A tyrosine on a helix near the N terminus sits in the middle of this site, with several nonpolar side chains nearby and a polar loop just downstream. The target is a VapC family toxin from a Sphingomonas type II toxin-antitoxin system, and the binder is a nanobody.

Target: MRSVDTNIVLRYILNDDPAQAEIALQILSQPCFVGLGVLMEAAWVMRSIYGLPRPSIAGALETFVAIETVRVADETGVRWAIDRFRDHGADFADMLHIVASKGASSFASFEKHLAKQAGPATPVPIERPS

Starting nanobody: QVQLVESGGGLVQAGGSLRLSCAASGYPLILYATGWFRQAPGKEREGVAAMDPGGRETLYADSVKGRFTISRDKGKNTVYLQMDSLKPEDTATYYCAAQSGIIPLGSIDHWGQGTQVTVSS

Structure prediction before any mutation:
Amino acid sequence: MRSVDTNIVLRYILNDDPAQAEIALQILSQPCFVGLGVLMEAAWVMRSIYGLPRPSIAGALETFVAIETVRVADETGVRWAIDRFRDHGADFADMLHIVASKGASSFASFEKHLAKQAGPATPVPIERPS
Amino acid sequence: QVQLVESGGGLVQAGGSLRLSCAASGYPLILYATGWFRQAPGKEREGVAAMDPGGRETLYADSVKGRFTISRDKGKNTVYLQMDSLKPEDTATYYCAAQSGIIPLGSIDHWGQGTQVTVSS
């Protein structure tokens, strides 16, 4: 199973370069692993470079991880992170950092809104140190 | 490249049903947004139904909503258009289309040859 970088993912999602999109299709037609860092970077590029709105980015990520050939480290965690990003004001990178922290007793952060953004279904309890 | 071949067109009486098939070869359709378009004589080609690569979201033209259903069979690499309660106004050549990407910035990549649907009174 191949692991793919951010550019493979973006060429497929956006189809903005026909030659590279065709190569991305060939790769993605077989089982591929997509790391949390790649998903994080793809979302950032779509927002910061392509100016895409939050609902469009969230929808694209949800559709992408649903593809049968696409495997992620933690599908449940990723879907939770997309939901919080789409509807609850959360930064996608922050949510994926929490997902990557599964197994820890808490996720410590000075961000005053993080616990609300993560919500009651957070994979790791949010701790605001004092 | 994906190749698309439509079938299932024909002549049907008003109120009847047809199911169009679009068989794909080359790449899995799960990587493509797929859709059906139609072109009546003397008119521009128009979108009828579409489905995203994940199969979660579908879109229909107002004129066919509630009567037509897009679906796919991943095992057969085929997309379908179930057409119920057909009207003479549905008479057209129907085209299957596929576009790679999820939020593509380009135009439709691939078209089938078309299949004729004729609805008589």

All structures and binding effects here were predicted by computation, and none was measured. Numbering runs sequentially along each chain, without an antibody scheme, and "the parent" means the best design at the time.

### Mutant 1: Ser100Ala

Ser100Ala in CDR3 improved predicted binding. Alanine gave up serine's side-chain hydrogen bond to target Asn15, but kept the backbone bond to that residue and the contact with target Leu25. A small nonpolar group beside the leucine may have been worth more than the hydroxyl. This became the parent.

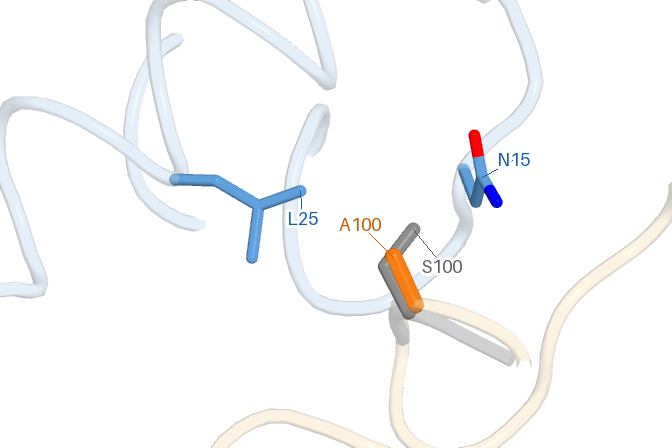
Ser100Ala, with the old side chain in gray, the new one in orange, and target Asn15 and Leu25 in blue. Here and below, any dashes link polar atoms that lie close in one sampled model; the discussion ignores those that don't recur across predictions.

### Mutant 2: Pro53Val and Gln99Arg

Together, Pro53Val in CDR2 and Gln99Arg in CDR3 were expected to help, and both were kept. Valine retained proline's contact with target Thr63 and also reached Ile67, while binder Leu105 gained packing against target Leu14. Neither residue at position 99 engaged the target steadily. Extra hydrophobic contact is a plausible explanation, though neither change was tested alone.

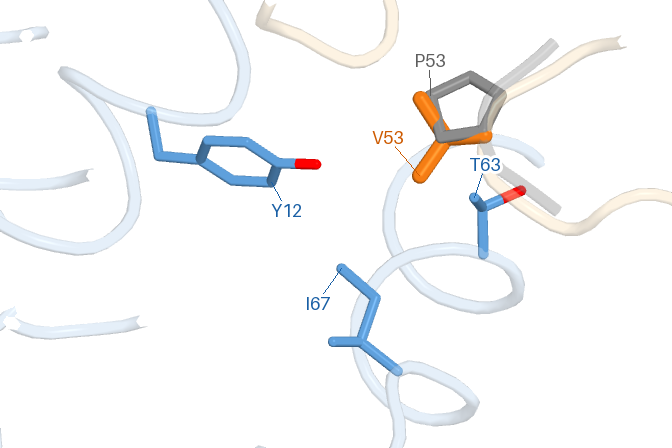
Pro53Val with target Tyr12, Thr63 and Ile67.

### Mutant 3: Ala100Val and Gly101Val

With Ala100Val and Gly101Val in CDR3, predicted binding was greatly reduced. In the parent, Ala100 lay against target Leu25, and Gly101 skimmed target Tyr12, Ile13 and Asn15. The mutant could not be placed reliably, so crowding by two branched side chains is only a guess.

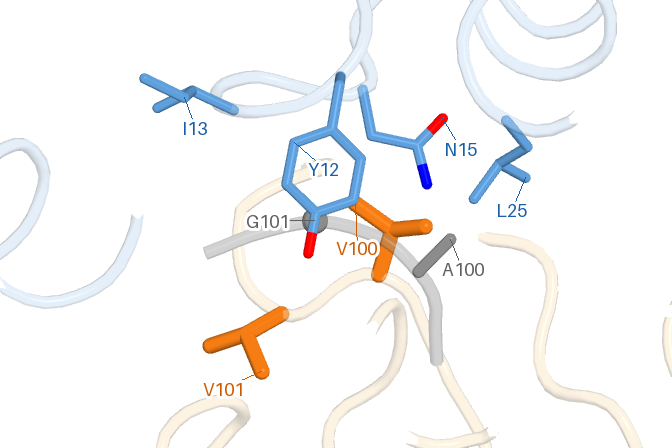
Ala100Val and Gly101Val laid onto the parent's pose, with target Tyr12, Ile13, Asn15 and Leu25.

### Mutant 4: Leu31Ser, Ala100Gln and Gly106Thr

Combining Leu31Ser in CDR1 with Ala100Gln and Gly106Thr in CDR3 was expected to hurt badly. Binder Leu31 had nestled among target Tyr12, Leu25, Leu28 and Ile67, a greasy patch that serine would cover poorly. No trustworthy complex emerged, however, and any of the three changes could have contributed.

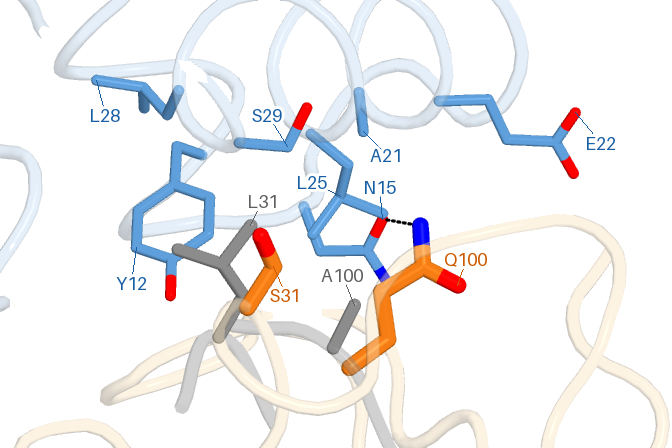
Leu31Ser and Ala100Gln, with target residues including Tyr12, Asn15, Leu25 and Leu28.

### Mutant 5: Leu31Tyr

Leu31Tyr reduced predicted binding. The backbone hydrogen bond to target Tyr12 survived, but the ring rested on target Leu25 and Ser29, giving up leucine's packing with Tyr12, Leu28 and Ile67. Binder Tyr27 also lost its hold on target Glu22. Tyrosine probably fitted the patch poorly and disturbed the surrounding loop.

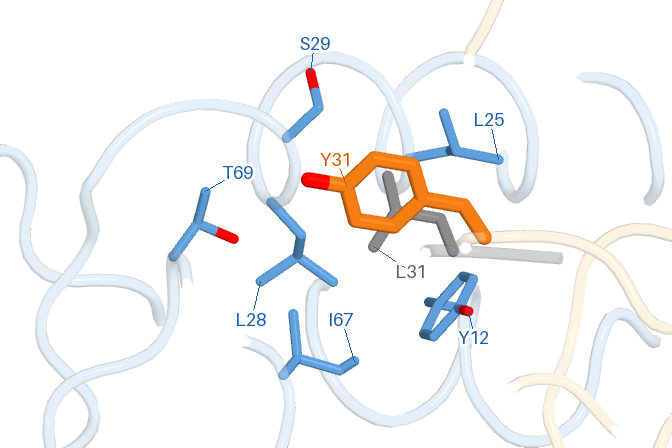
Leu31Tyr with target Tyr12, Leu25, Leu28, Ser29, Ile67 and Thr69.

### Mutant 6: Tyr32Trp

Tyr32Trp in CDR1 sharply reduced predicted binding. Both rings leaned on target Leu25, so the contacts do not explain the drop. The larger indole may simply have been hard to accommodate.

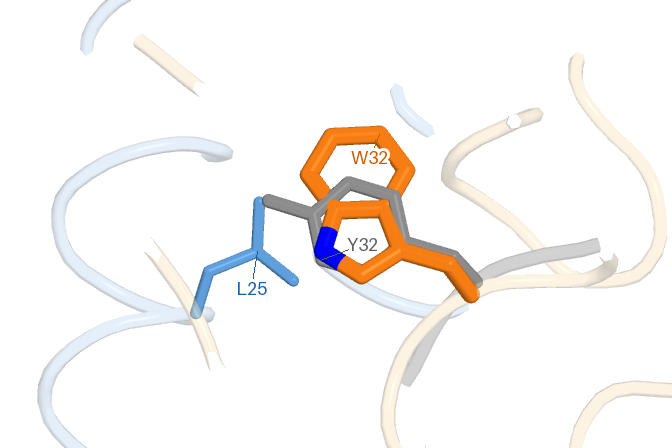
Tyr32Trp beside target Leu25.

### Mutant 7: Ser107Asn

Ser107Asn in CDR3 left predicted binding about the same. Serine had only brushed target Asn15, and asparagine found no lasting partner, as might be expected at the edge of an interface. Binder Ile108 picked up a contact with target Pro18, but the parent stayed.

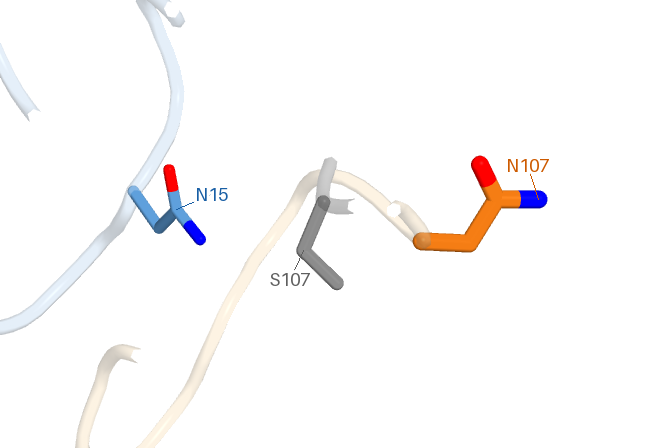
Ser107Asn near target Asn15.

### Mutant 8: Gly106Arg

Gly106Arg in CDR3 was expected neither to help nor to hurt, and was not kept. Glycine had grazed target Leu14, Asn15 and Asp16, whereas arginine lay against Asp16 and Pro18. That added contact may have been offset by the cost of ordering a long, flexible side chain.

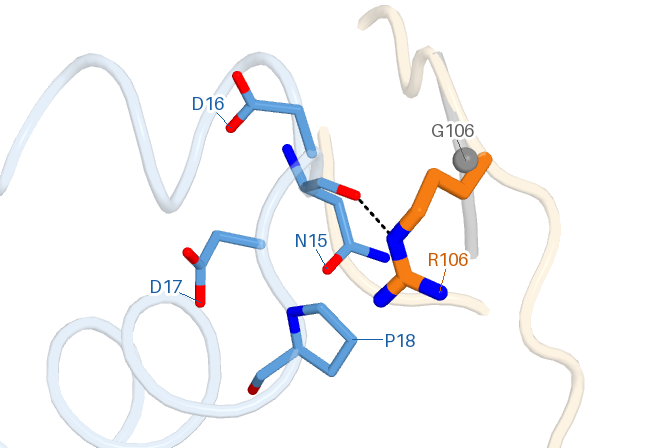
Gly106Arg with target Asn15, Asp16, Asp17 and Pro18.

### Mutant 9: Ile30Phe, Tyr32Phe and Arg56Lys

With Ile30Phe and Tyr32Phe in CDR1 and Arg56Lys in CDR2, predicted binding was improved, and all three entered the parent. Phe30 packed against target Ile67, Glu68 and Thr69, which isoleucine had hardly reached, and Phe32 stayed on target Leu25.

Lys56 lacked arginine's salt bridge to target Glu62 and sat near the like charge of target Arg79. Binder Lys74 also stopped packing against target Glu68. The broad Phe30 ring could have outweighed these losses, but its effect was not isolated.

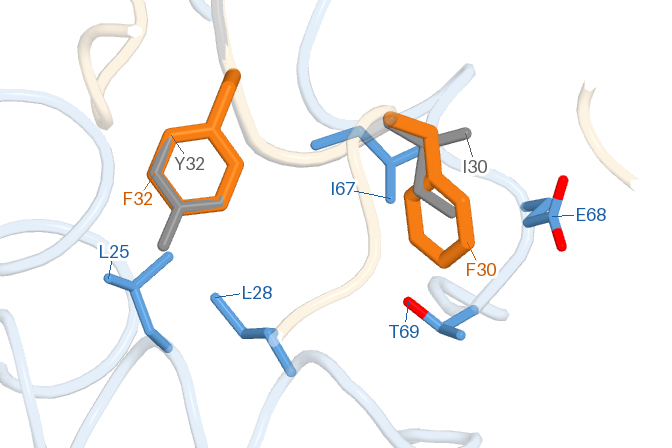
Ile30Phe and Tyr32Phe with target Leu25, Leu28, Ile67, Glu68 and Thr69.

### Mutant 10: Tyr27Gln and Pro104Val

Pairing Tyr27Gln in CDR1 with Pro104Val in CDR3 was expected to hurt. Tyr27 had hydrogen-bonded to target Glu22 and Gln26 while lying along their helix, and glutamine kept only the contact with Leu25. Pro104 had made little contact itself, but the backbone bond from neighboring Leu105 to target Leu14 disappeared. Both the missing ring and a less rigid CDR3 may have mattered.

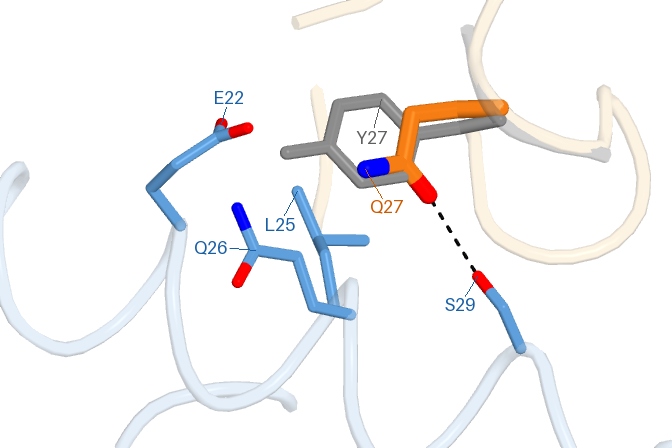
Tyr27Gln with target Glu22, Leu25, Gln26 and Ser29.

### Mutant 11: Leu31Asn

Leu31Asn reduced predicted binding severely, leaving no dependable model of the complex. Asparagine is close to leucine in size, which suggests that its polarity was the problem against target Tyr12, Leu25, Leu28 and Ile67.

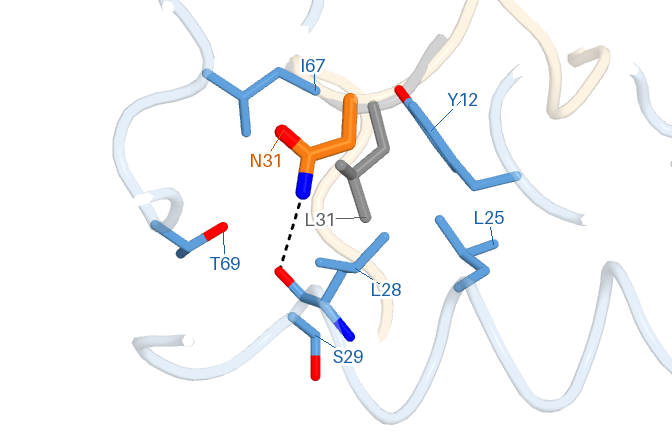
Leu31Asn with target Tyr12, Leu25, Leu28, Ser29, Ile67 and Thr69.

### Mutant 12: Gly106Asp

After Gly106Asp, predicted binding was essentially unchanged, and the parent was retained. A backbone hydrogen bond to target Asn15 replaced glycine's faint contacts. Since either charge was tolerated here, the side chain probably remained largely in solvent.

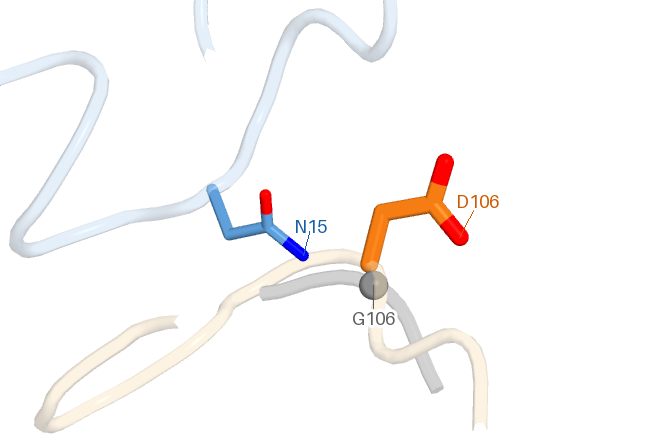
Gly106Asp beside target Asn15.

### Mutant 13: Tyr27Arg, Phe32Ile and Ile102Leu

Tyr27Arg and Phe32Ile in CDR1, plus Ile102Leu in CDR3, were expected to hurt substantially. Arg27 traded tyrosine's hydrogen bonds for a salt bridge to target Glu22, and Ile32 scarcely reached target Leu25. Leu102 kept isoleucine's partners, target Tyr12, Ile13, Ala60, Thr63 and Phe64.

Despite some new contacts elsewhere, binder Val53 lost target Ile67, binder Ala100 lost target Leu25, and the backbone bond from binder Leu105 went too. The damage cannot be assigned to one change.

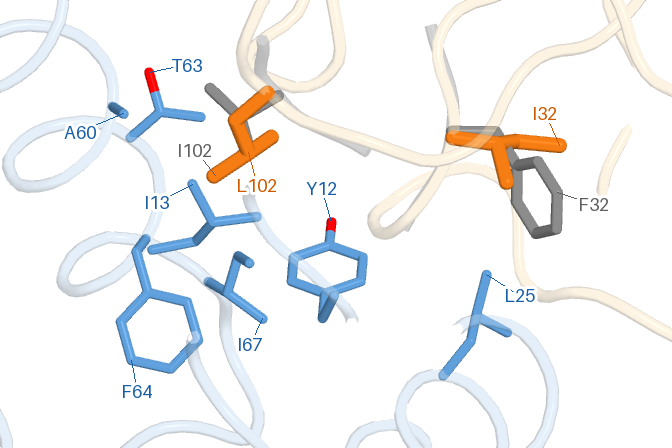
Ile102Leu and Phe32Ile, with target residues including Tyr12, Ile13, Leu25 and Phe64.

### Mutant 14: Phe32Tyr and Gly101Arg

With Phe32Tyr and Gly101Arg, predicted binding was greatly reduced. Arg101 pressed against target Asn15, Tyr32 barely met target Leu25, and binder Leu105 lost both its backbone bond to target Leu14 and its contact with Tyr50. Earlier parents had carried Tyr32, so suspicion falls on arginine displacing a loop that glycine had let lie close.

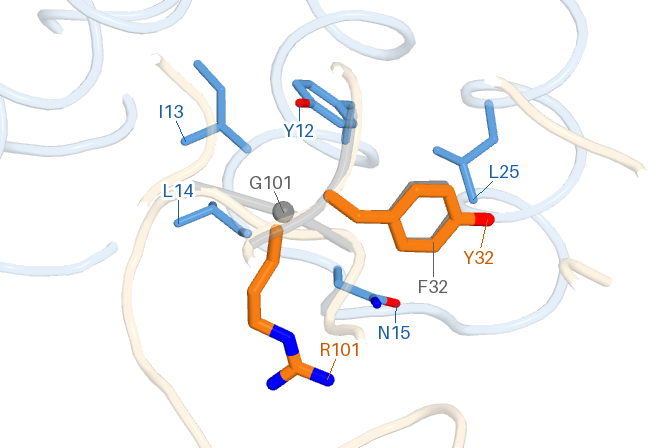
Gly101Arg and Phe32Tyr with target Tyr12, Ile13, Leu14, Asn15 and Leu25.

### Mutant 15: Leu31Gln

Leu31Gln was expected to hurt a great deal. Glutamine kept the backbone bond to target Tyr12 and added a hydrogen bond to the backbone of target Leu25, yet packed only against Leu25 and Ser29. The new bond apparently could not replace leucine's hydrophobic fit.

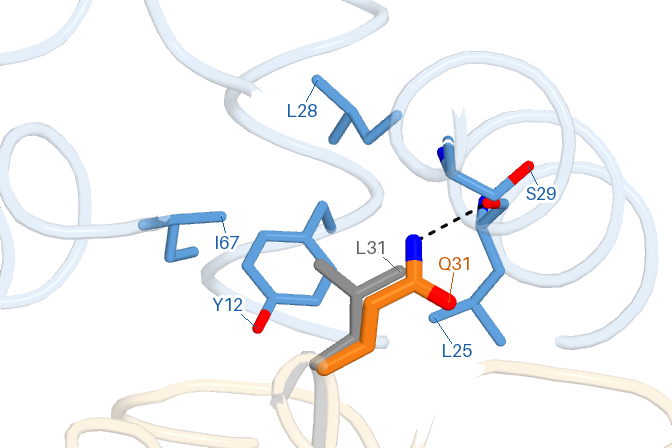
Leu31Gln with target Tyr12, Leu25, Leu28, Ser29 and Ile67.

### Mutant 16: Phe32Tyr and Gly106Asn

Phe32Tyr with Gly106Asn made no appreciable difference to predicted binding, and neither was adopted. Tyr32 sat on target Leu25 as phenylalanine had, while Asn106, like glycine, only skirted target Leu14 and Asn15. This suggests that the hydroxyl mattered little, and strengthens the case against Gly101Arg in mutant 14.

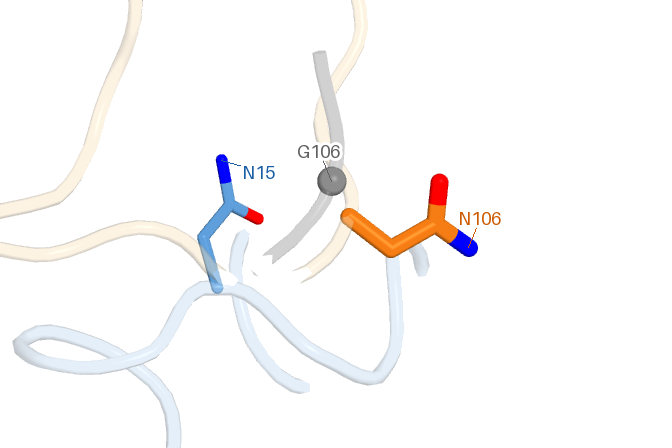
Gly106Asn near target Asn15.

### Mutant 17: Gly54Asn and Ile102Asp

Gly54Asn in CDR2 and Ile102Asp in CDR3 strongly reduced predicted binding. Position 54 remained marginal to the interface. Asp102 hydrogen-bonded to target Thr63 and the Ala60 backbone, but lost isoleucine's packing with Tyr12, Ile13 and Phe64. The backbone bonds from binder positions 100, 102 and 105 all vanished. A charge in a hydrophobic pocket is the likelier cause, although the changes were not separated.

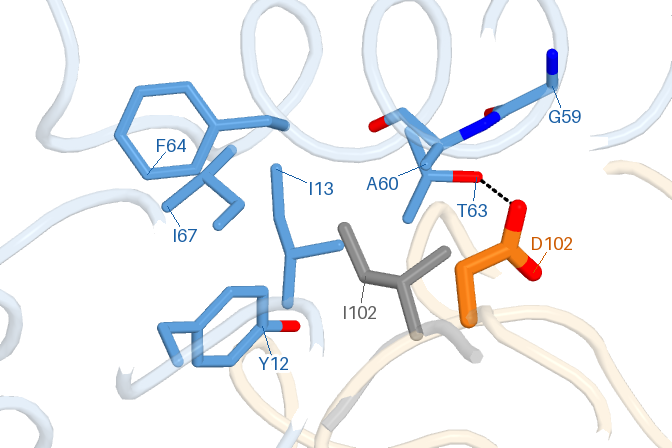
Ile102Asp, with target residues including Tyr12, Ile13, Ala60, Thr63 and Phe64.

### What the predictions favor

The best design was mutant 9, carrying Ile30Phe, Tyr32Phe, Pro53Val, Arg56Lys, Gln99Arg and Ser100Ala. Its predicted binding was greatly improved over the start, and its interface was modelled with confidence.

Final nanobody: QVQLVESGGGLVQAGGSLRLSCAASGYPLFLFATGWFRQAPGKEREGVAAMDVGGKETLYADSVKGRFTISRDKGKNTVYLQMDSLKPEDTATYYCAARAGIIPLGSIDHWGQGTQVTVSS

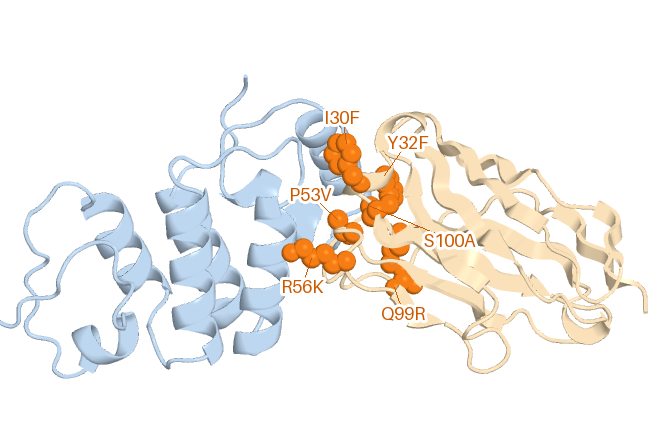
The final complex, with the target pale blue, the binder pale orange, and side chains that differ from the start as orange spheres.

The predictions favor two aliphatic anchors around target Tyr12: binder Leu31, reaching target Leu25, Leu28 and Ile67, and binder Ile102, reaching target Ile13, Ala60 and Phe64. Around these, they favor tyrosine at binder position 27 and phenylalanine or tyrosine at 32. Phe30 and Val53 extended the nonpolar contact, though each arrived alongside other changes. In CDR3, alanine at 100 and glycine at 101 appear to let the backbone bond along target Ile13 to Asn15, while 106 and 107 tolerated the single changes tried.

The changes to avoid are polar residues or tyrosine at 31, tryptophan at 32 and, judging from combined changes, bulk at 100 or 101 and a charge at 102. New hydrogen bonds are not expected to repay the loss of either anchor's hydrophobic packing.